Q: The target is RNA polymerase subunit sigma-70 from Clostridium.

Target sequence: MENDNQENVKILKERKEYINIKKDIIKQLKLKKANTPTFLSQTNDYMSMWIVKELLIADIEERGAYAEWNNGGGQTGIKKNDSVTDLVKVNVQMLKLLDALDIKTTTLVSGEKDEM

Starting minibinder: DEEEEEELRERGEEKMEGLMELIEEEYGANEAAMELAERRMKVLFKNAKNDEEAEDIQNLWIEALRQ

Computed backbone of the complex, before any changes:
Amino acid sequence: MENDNQENVKILKERKEYINIKKDIIKQLKLKKANTPTFLSQTNDYMSMWIVKELLIADIEERGAYAEWNNGGGQTGIKKNDSVTDLVKVNVQMLKLLDALDIKTTTLVSGEKDEM
Amino acid sequence: DEEEEEELRERGEEKMEGLMELIEEEYGANEAAMELAERRMKVLFKNAKNDEEAEDIQNLWIEALRQ
């Protein structure tokens, strides 16, 4: 399980989306002369959360957001996948980082919405 | 049933619109943040099978935004 996440992280860091988003954020910081160690560190935090977000989405797609469970005695219920809660938290942190870095949509005309 | 599924989808869309209004009040000047939030909400509400799950998703967002 941990090894699978490490391999998935490697694959995600090689994706065009990851590379383009990171380049775009750094480009915007340079244009504002805000490519300082603190803001670059926050950029890395954002990119790490982007990876976590992708892993959480994949887990929800694999296991579902809500699942019925059975305790073996005939009782059933709906159990929320913890990734749902984590995805919301991660996304809110990503919003806070975009706002703190004052990152705008650079409007890459490629048309791919996930490039953000 | 198709009618019940459509009603659930419509109520989910209403919840999503309300959340986007809340996010817009704080992050509305940041178009990238708005798009990010919308994409994630679509994923989560698509996975809601009933009103209870949709309400749970809505509450998760409200709680996270308050922190």

A: Every structure and outcome here comes from computed predictions, not from measurements.

Q: The first design makes the substitutions E35W, R40Y and W61Q. In the starting binder, Glu35 grazes target Lys113, Arg40 lies against target Lys53, Ile57 and Asn91, and Trp61 covers target Val88, Asn91 and Val92. Any binding benefit?

A: None; the set is a predicted liability. Trp35 finds no lasting partner, Tyr40 rests on target Val88 and Asn91, and Gln61 only skims the two valines. Binder Ala64 and Leu65 also leave target Val92. Uncovering this hydrophobic patch may be the cost, though no substitution is isolated.

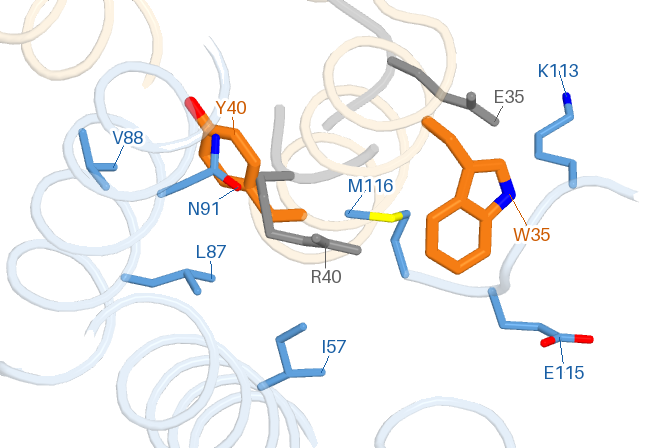
R40Y and E35W with target Ile57, Val88, Asn91 and Lys113, showing old side chains in gray, new ones in orange and target residues in blue. The close-ups each come from a single predicted structure, whose polar contacts are dashed; the description keeps to bonds found in a majority of the models.

Q: Binder Asp56 hydrogen-bonds to target Tyr66 and forms a salt bridge with target Lys80, while binder Gln67 brushes target Lys96. Is D56E with Q67F favourable or unfavourable for binding?

A: Unfavourable, by prediction. Glu56 keeps both interactions, Phe67 makes a backbone hydrogen bond to target Lys96, and binder Arg40 gains a hydrogen bond to target Asn91. These contacts don't explain the decline.

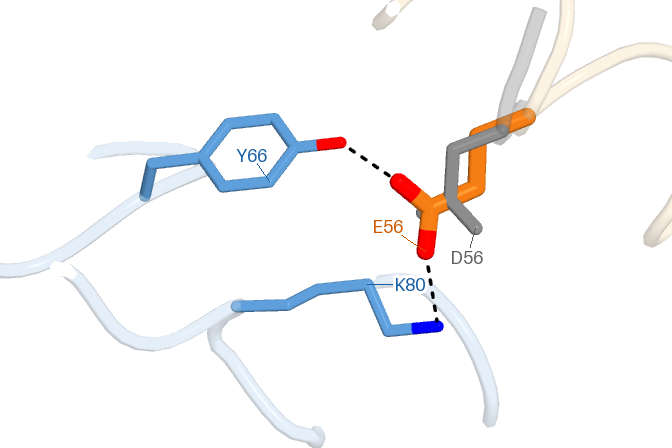
D56E beside target Tyr66 and Lys80.

Q: Take D56S, I57M and L65R. Binder Asp56 holds target Tyr66 and Lys80, Ile57 just reaches that tyrosine, and Leu65 sits on target Val92. Is the interaction likely to be reinforced?

A: No, it is predicted to be severely undermined. The binder can't be placed reliably, so there are no new contacts to read. Plausibly, serine gives up the salt bridge while arginine brings charge to a nonpolar spot.

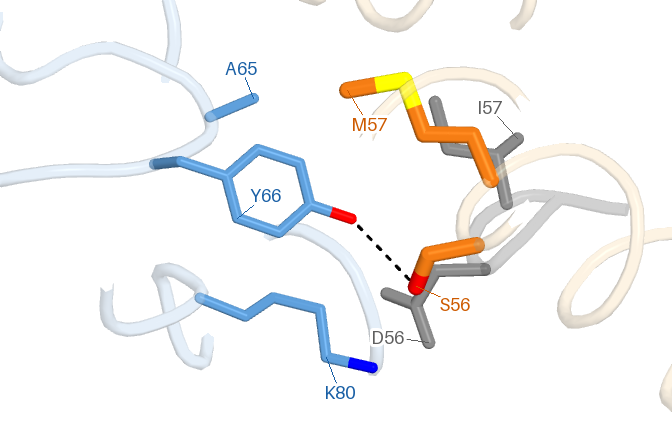
D56S and I57M with target Ala65, Tyr66 and Lys80.

Q: Binder Lys46 has no stable contact with the target, and Glu53 leans on target Tyr66, making a backbone hydrogen bond to it. Do K46R and E53Q improve affinity?

A: Yes, predicted affinity improves, and this design replaces the start as the baseline. Arg46 still lacks a steady partner and Gln53 does what the glutamate did, so the contacts offer no explanation.

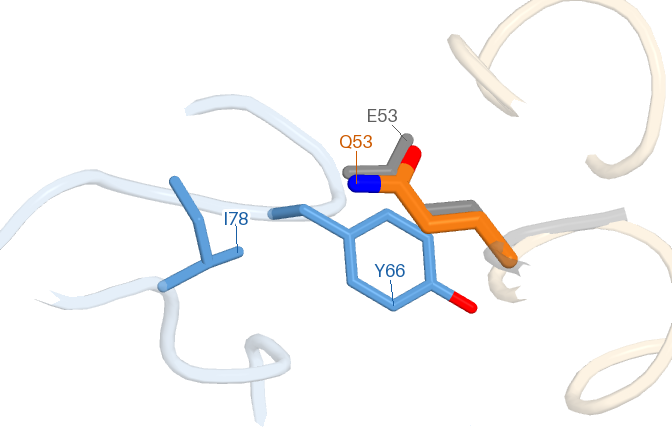
E53Q next to target Tyr66 and Ile78.

Q: Now L36T, L60T and L65I. Binder Leu36 nestles among target Asn91, Met94, Leu95 and Met116, Leu60 meets target Thr85 and Val88, and Leu65 meets target Val92. Which binds more tightly, this variant or the baseline?

A: The baseline is expected to. Thr36 only grazes target Tyr46 and Asn91, and Ile65 hardly reaches target Val92. Thr60 keeps its neighbours and adds a hydrogen bond to target Lys80. Thinner packing at binder positions 36 and 65 may outweigh that bond.

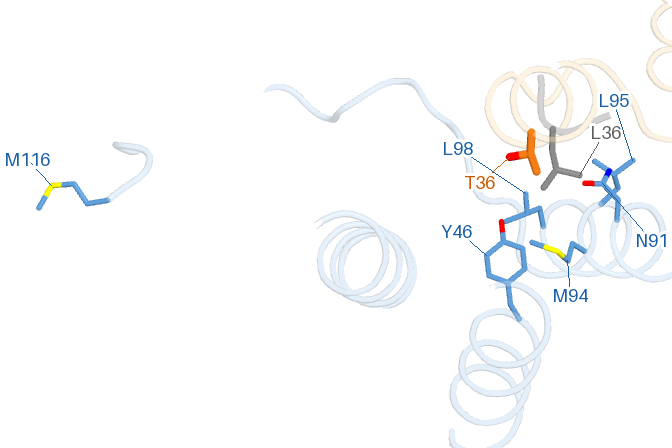
L36T among target Tyr46, Asn91, Met94 and Leu95.

Q: Binder Leu36 occupies that site around target Met94 and Leu95, and Leu44 presses on target Val84 and Leu87. Do L36K and L44G cost us anything?

A: Yes, a great deal of predicted binding. Lys36 retains only target Met94 and Leu95, and Gly44 holds nothing steadily. Lysine probably suits this greasy surface poorly, while glycine removes a hydrophobic side chain and may loosen the binder's second helix.

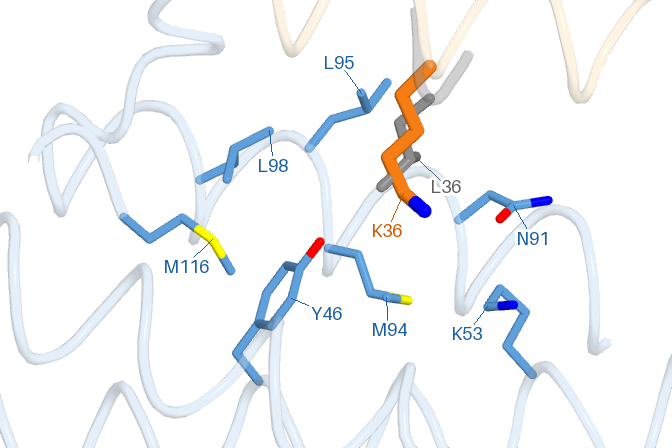
L36K with target Asn91, Met94, Leu95 and Met116.

Q: Binder Ala32 touches target Thr105, and Gln53 has its packing and backbone bond with target Tyr66. Any benefit from A32Y with Q53Y?

A: None; the pair is modelled as a large liability. Tyr32 lies against target Leu98 and Ile103 instead, and Tyr53 preserves the glutamine's contacts. The rings may be too bulky, but the contacts show no clear cause.

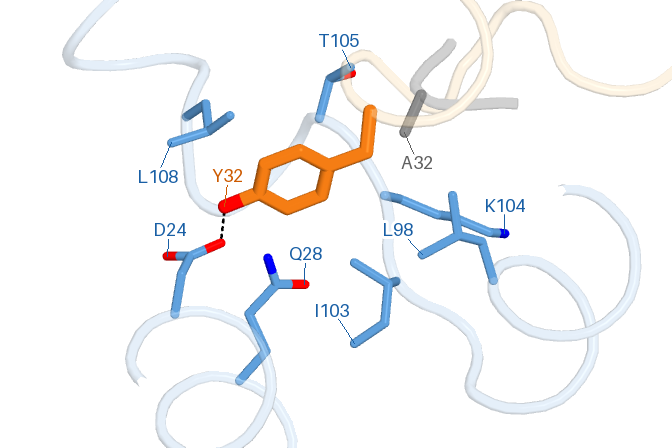
A32Y near target Leu98, Ile103 and Thr105.

Q: Binder Glu31 hydrogen-bonds to target Thr105, and Leu60 rests on target Thr85 and Val88. Are E31Y and L60D favourable or unfavourable together?

A: Unfavourable, as computed. Asp60 keeps the packing, bridges to target Lys80 and hydrogen-bonds to target Thr85. However, Tyr31 merely brushes target Thr105, and binder Ala32 loses it. That loss, or the price of stripping water from a carboxylate beside target Val88, could be responsible.

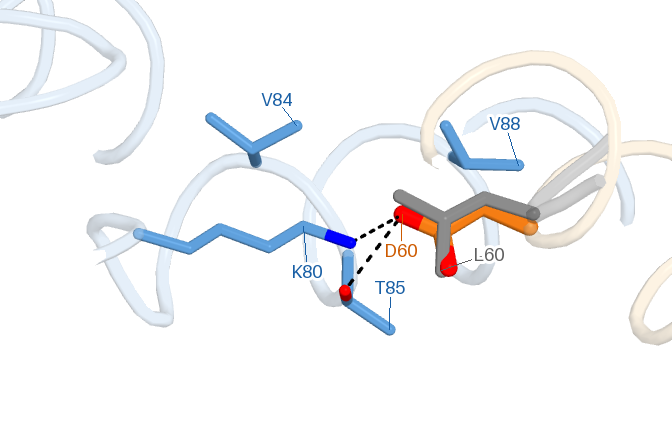
L60D with target Lys80, Thr85 and Val88.

Q: Binder Tyr27 lies across target Leu95, Lys96 and Asp99, while Arg39 skims target Glu115 and Met116. Are Y27F and R39F likely to reinforce the interaction?

A: No, the prediction leaves it about as is, and the baseline stays. Phe27 keeps the same partners, suggesting that the hydroxyl is dispensable. Phe39 makes only glancing contact with target Asp114, and binder Leu36 and Arg40 shed some packing without evident penalty.

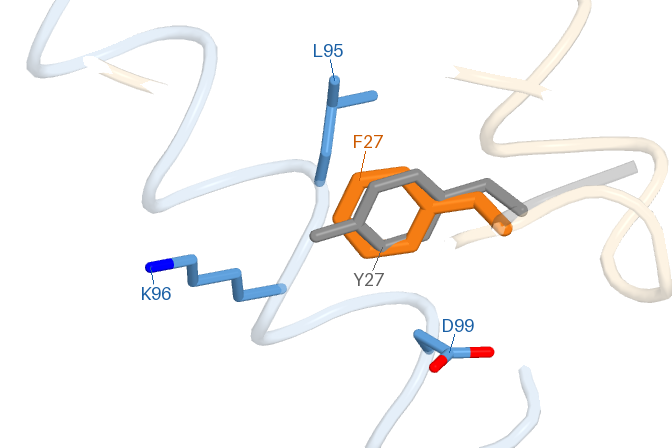
Y27F against target Leu95, Lys96 and Asp99.

Q: Consider L36K with R39K, replacing the binder leucine on target Met94 and Leu95 and the arginine loosely touching the target's tail. Does affinity improve?

A: No, computed affinity drops sharply. Both lysines form salt bridges with target Glu17, the leucine's packing disappears, and binder Ala37 comes off target Leu95. The new ion pairs seem a poor exchange for hydrophobic contact.

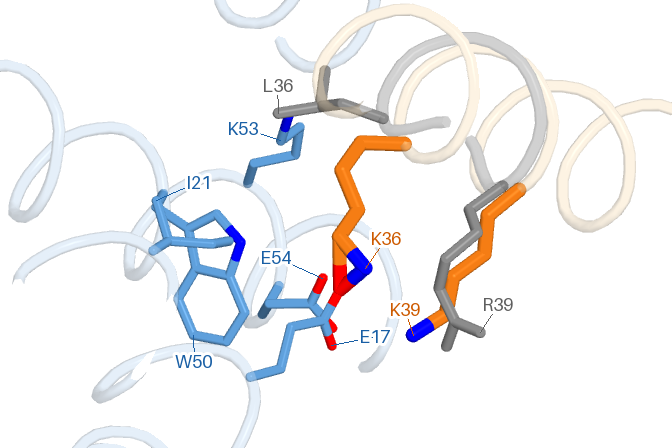
L36K and R39K near target Glu17, Lys53 and Glu54, with the old binder laid onto the new pose.

Q: Binder Asn30, in a loop, hydrogen-bonds to the backbone of target Leu98. Binder Arg40 contacts target Ile57, Asn91 and the similarly charged Lys53. Which binds more tightly, the variant with N30L and R40K or the baseline?

A: The baseline, by a wide predicted margin. No trustworthy arrangement emerges for the variant. Leucine's side chain cannot make the loop's hydrogen bond, and lysine keeps the positive charge while changing the shape, so either might contribute.

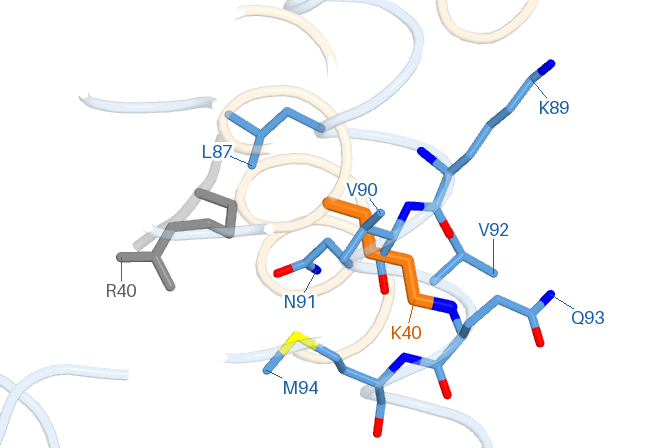
R40K with target Leu87, Asn91 and Met94, the variant laid onto the earlier design's pose.

Q: Binder Tyr27 and Leu36 both contact target Leu95, and Trp61 spans target Val88, Asn91 and Val92. Do Y27F, L36T and W61L cost us anything?

A: Yes, binding is lost in the model. Phe27 keeps its contacts and Thr36 meets target Leu95, Leu98 and Met116, but Leu61 reaches only target Val88. Since Y27F appeared in a neutral design, the smaller side chains at binder positions 61 and 36 are likelier causes.

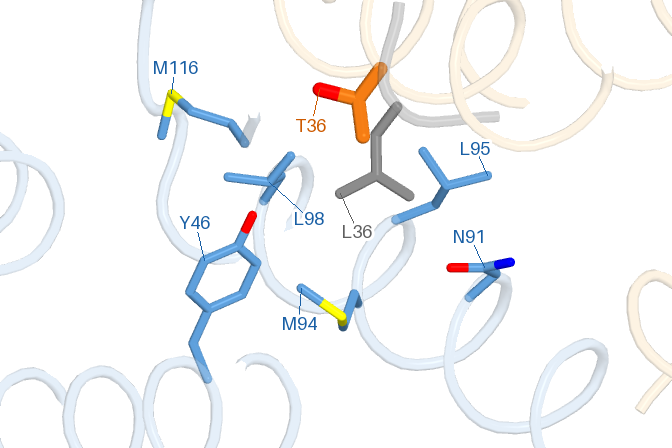
L36T beside target Leu95, Leu98 and Met116.

Q: Any benefit from L36Y with D56K? Binder Leu36 sits on target Asn91, Met94, Leu95 and Met116, and Asp56 engages target Tyr66 and Lys80.

A: None; a major liability is predicted. Tyr36 stays on much the same patch and hydrogen-bonds to target Asn91, but Lys56 has only a faint touch on target Tyr66. Reversing the charge removes the salt bridge to target Lys80 and probably repels it, though the tyrosine's bulk may also matter.

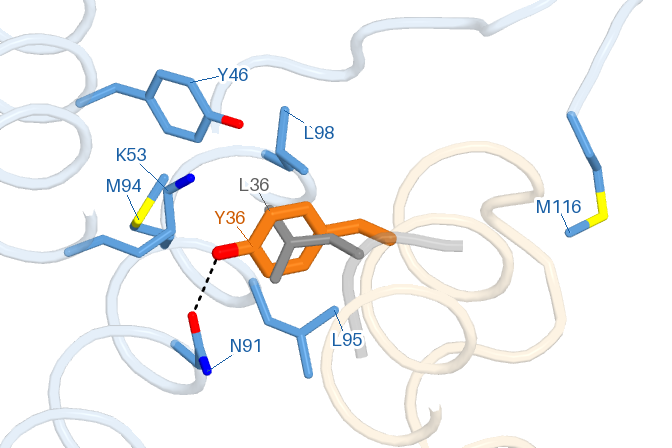
L36Y among target Asn91, Met94, Leu95 and Leu98.

Q: Binder Tyr27 covers target Leu95, Lys96 and Asp99, and Gln53 has its backbone bond to target Tyr66. Is Y27W with Q53F favourable or unfavourable?

A: Strongly unfavourable in the prediction. Trp27 keeps only target Lys96. Phe53 touches target Tyr66 without the backbone bond, and binder Asp56 loses its own hydrogen bond to that tyrosine. The larger rings may unsettle both sites.

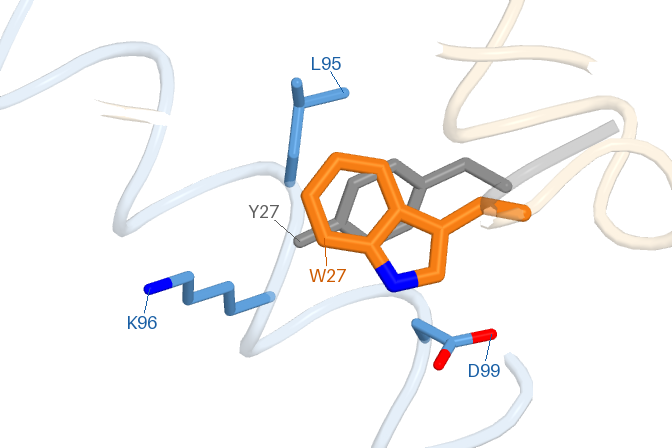
Y27W with target Leu95, Lys96 and Asp99.

Q: Next are L36T, R39E and R40V. Binder Leu36 lies on the patch around target Met94, Arg39 grazes the target's tail, and Arg40 contacts target Lys53, Ile57 and Asn91. Is the interaction likely to be reinforced?

A: Yes, it is predicted to be, and all three join the baseline. Thr36 hydrogen-bonds to target Asn91. Glu39 forms a salt bridge with target Lys53, despite target Glu54 nearby, and Val40 fits against target Lys53, Leu87 and Asn91. Binder Arg46 now pairs with target Glu61. Turning repulsion at that lysine into attraction is a plausible reason, especially as L36T appeared in losing designs with other companions.

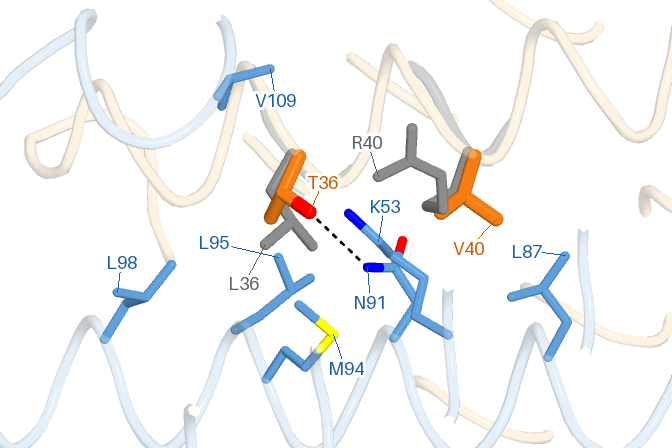
L36T and R40V with target Lys53, Leu87 and Asn91.

Q: Binder Ala33 now touches target Leu95, and Leu60 rests on target Val84, Thr85 and Val88. Do A33I and L60T improve affinity?

A: Yes, modelled affinity improves, and both are carried forward. Ile33 extends over target Leu95, Leu98 and Asp99, while binder Thr36 trades its hydrogen bond for packing on those leucines. Thr60 keeps target Thr85 and Val88 and hydrogen-bonds to target Lys80. Fuller hydrophobic coverage and the new bond may both help, although L60T was also part of a losing design.

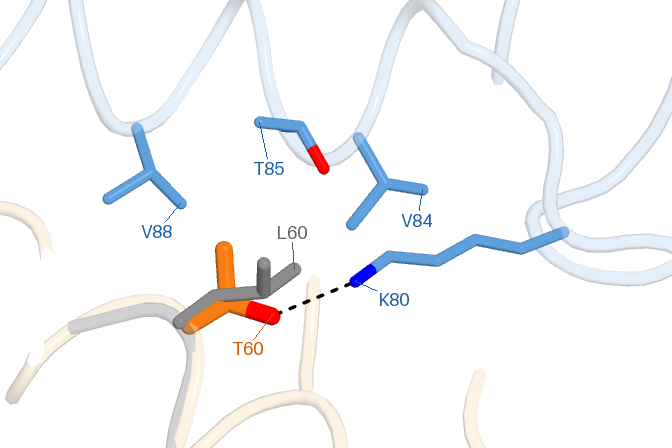
L60T beside target Lys80, Val84, Thr85 and Val88.

Q: In this baseline, binder Asn30 hydrogen-bonds to the backbone of target Ile103, Glu35 has no regular partner, and Ala37 abuts target Leu95. Which binds more tightly, the baseline or a variant with N30T, E35D and A37K?

A: The baseline is predicted to, by far. Thr30 bonds to target Thr105 instead, and Asp35 stays unengaged. Lys37 hydrogen-bonds to target Asn91 and lies on target Leu95, while binder Ile33 loses target Leu95 and Asp99. The long lysine may crowd a spot suited to alanine, or the altered loop may be at fault.

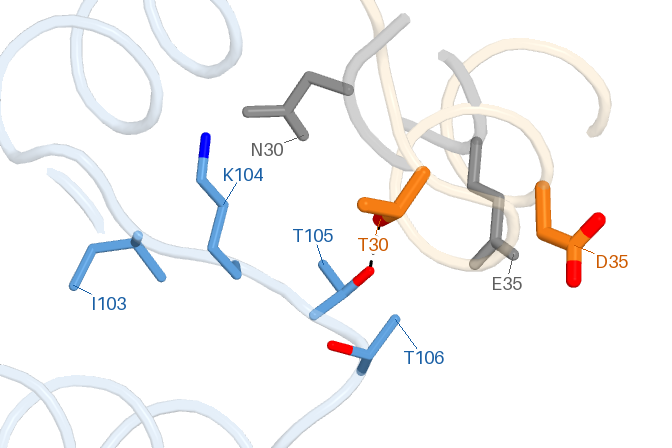
N30T and E35D with target Ile103, Lys104 and Thr105.

Q: Binder Thr36 contacts target Met94, Leu95 and Leu98, and Leu44 sits against target Val84 and Leu87. Do T36I and L44D cost us anything?

A: Yes, predicted binding falls. Ile36 touches target Leu95 and Leu108. Asp44 shifts to target Val88 and hydrogen-bonds to target Asn91, while binder Ile23, Tyr27 and Ile33 all lose target Leu95. A charge in place of a hydrophobic anchor probably displaces the binder, though T36I could share the blame.

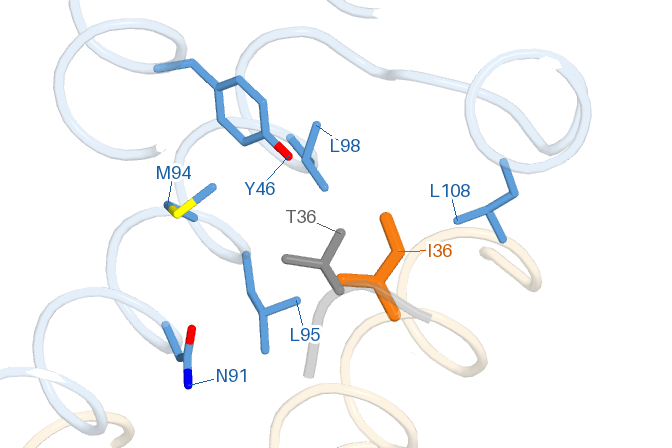
T36I among target Met94, Leu95, Leu98 and Leu108.

Q: Which design is best overall?

A: The one carrying A33I, L36T, R39E, R40V, K46R, E53Q and L60T. It is predicted to bind far better than the start, with a confidently modelled interface.

Its sequence: DEEEEEELRERGEEKMEGLMELIEEEYGANEAIMETAEEVMKVLFRNAKNDEQAEDIQNTWIEALRQ

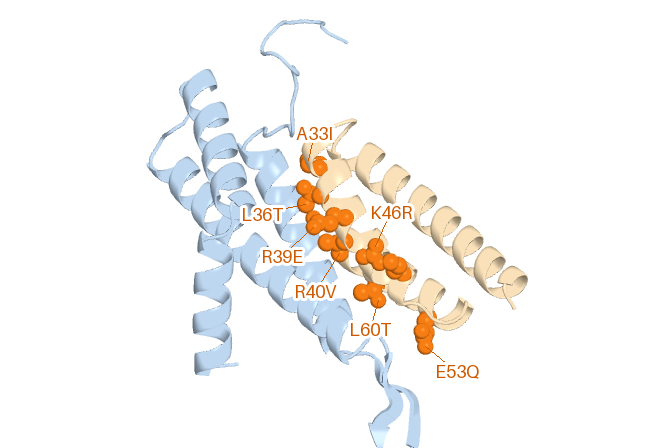
The whole final complex, with the target pale blue, the binder pale orange and side chains that differ from the start as orange spheres.

Q: What does this target want from a binder?

A: The predictions favor close, mostly nonpolar coverage of the target's helical face from Val84 to Leu98. Binder Tyr27, Ile33, Thr36 and the small Ala37 gather around target Leu95, and phenylalanine appears tolerated at position 27. Binder Leu44 covers target Val84 and Leu87, while the broad Trp61, helped by Leu65, covers the patch at target Val88 and Val92.

Around that core, they favor matched polar partners: binder Asn30 on the target's backbone, Gln53 and Asp56 at target Tyr66, Asp56 and Thr60 at target Lys80, and Arg46 opposite target Glu61. Near target Lys53, an acid at binder position 39 and a compact hydrophobic residue at 40 seem preferable to arginines.

Because substitutions come in groups, the warnings are inferences. The predictions disfavor designs with lysine at binder positions 36, 37 or 56, glycine or aspartate at 44, aromatic rings at 32 or 53, tryptophan at 27, or replacements for Asn30 and Trp61. A new salt bridge or hydrogen bond does not reliably make up for lost hydrophobic packing.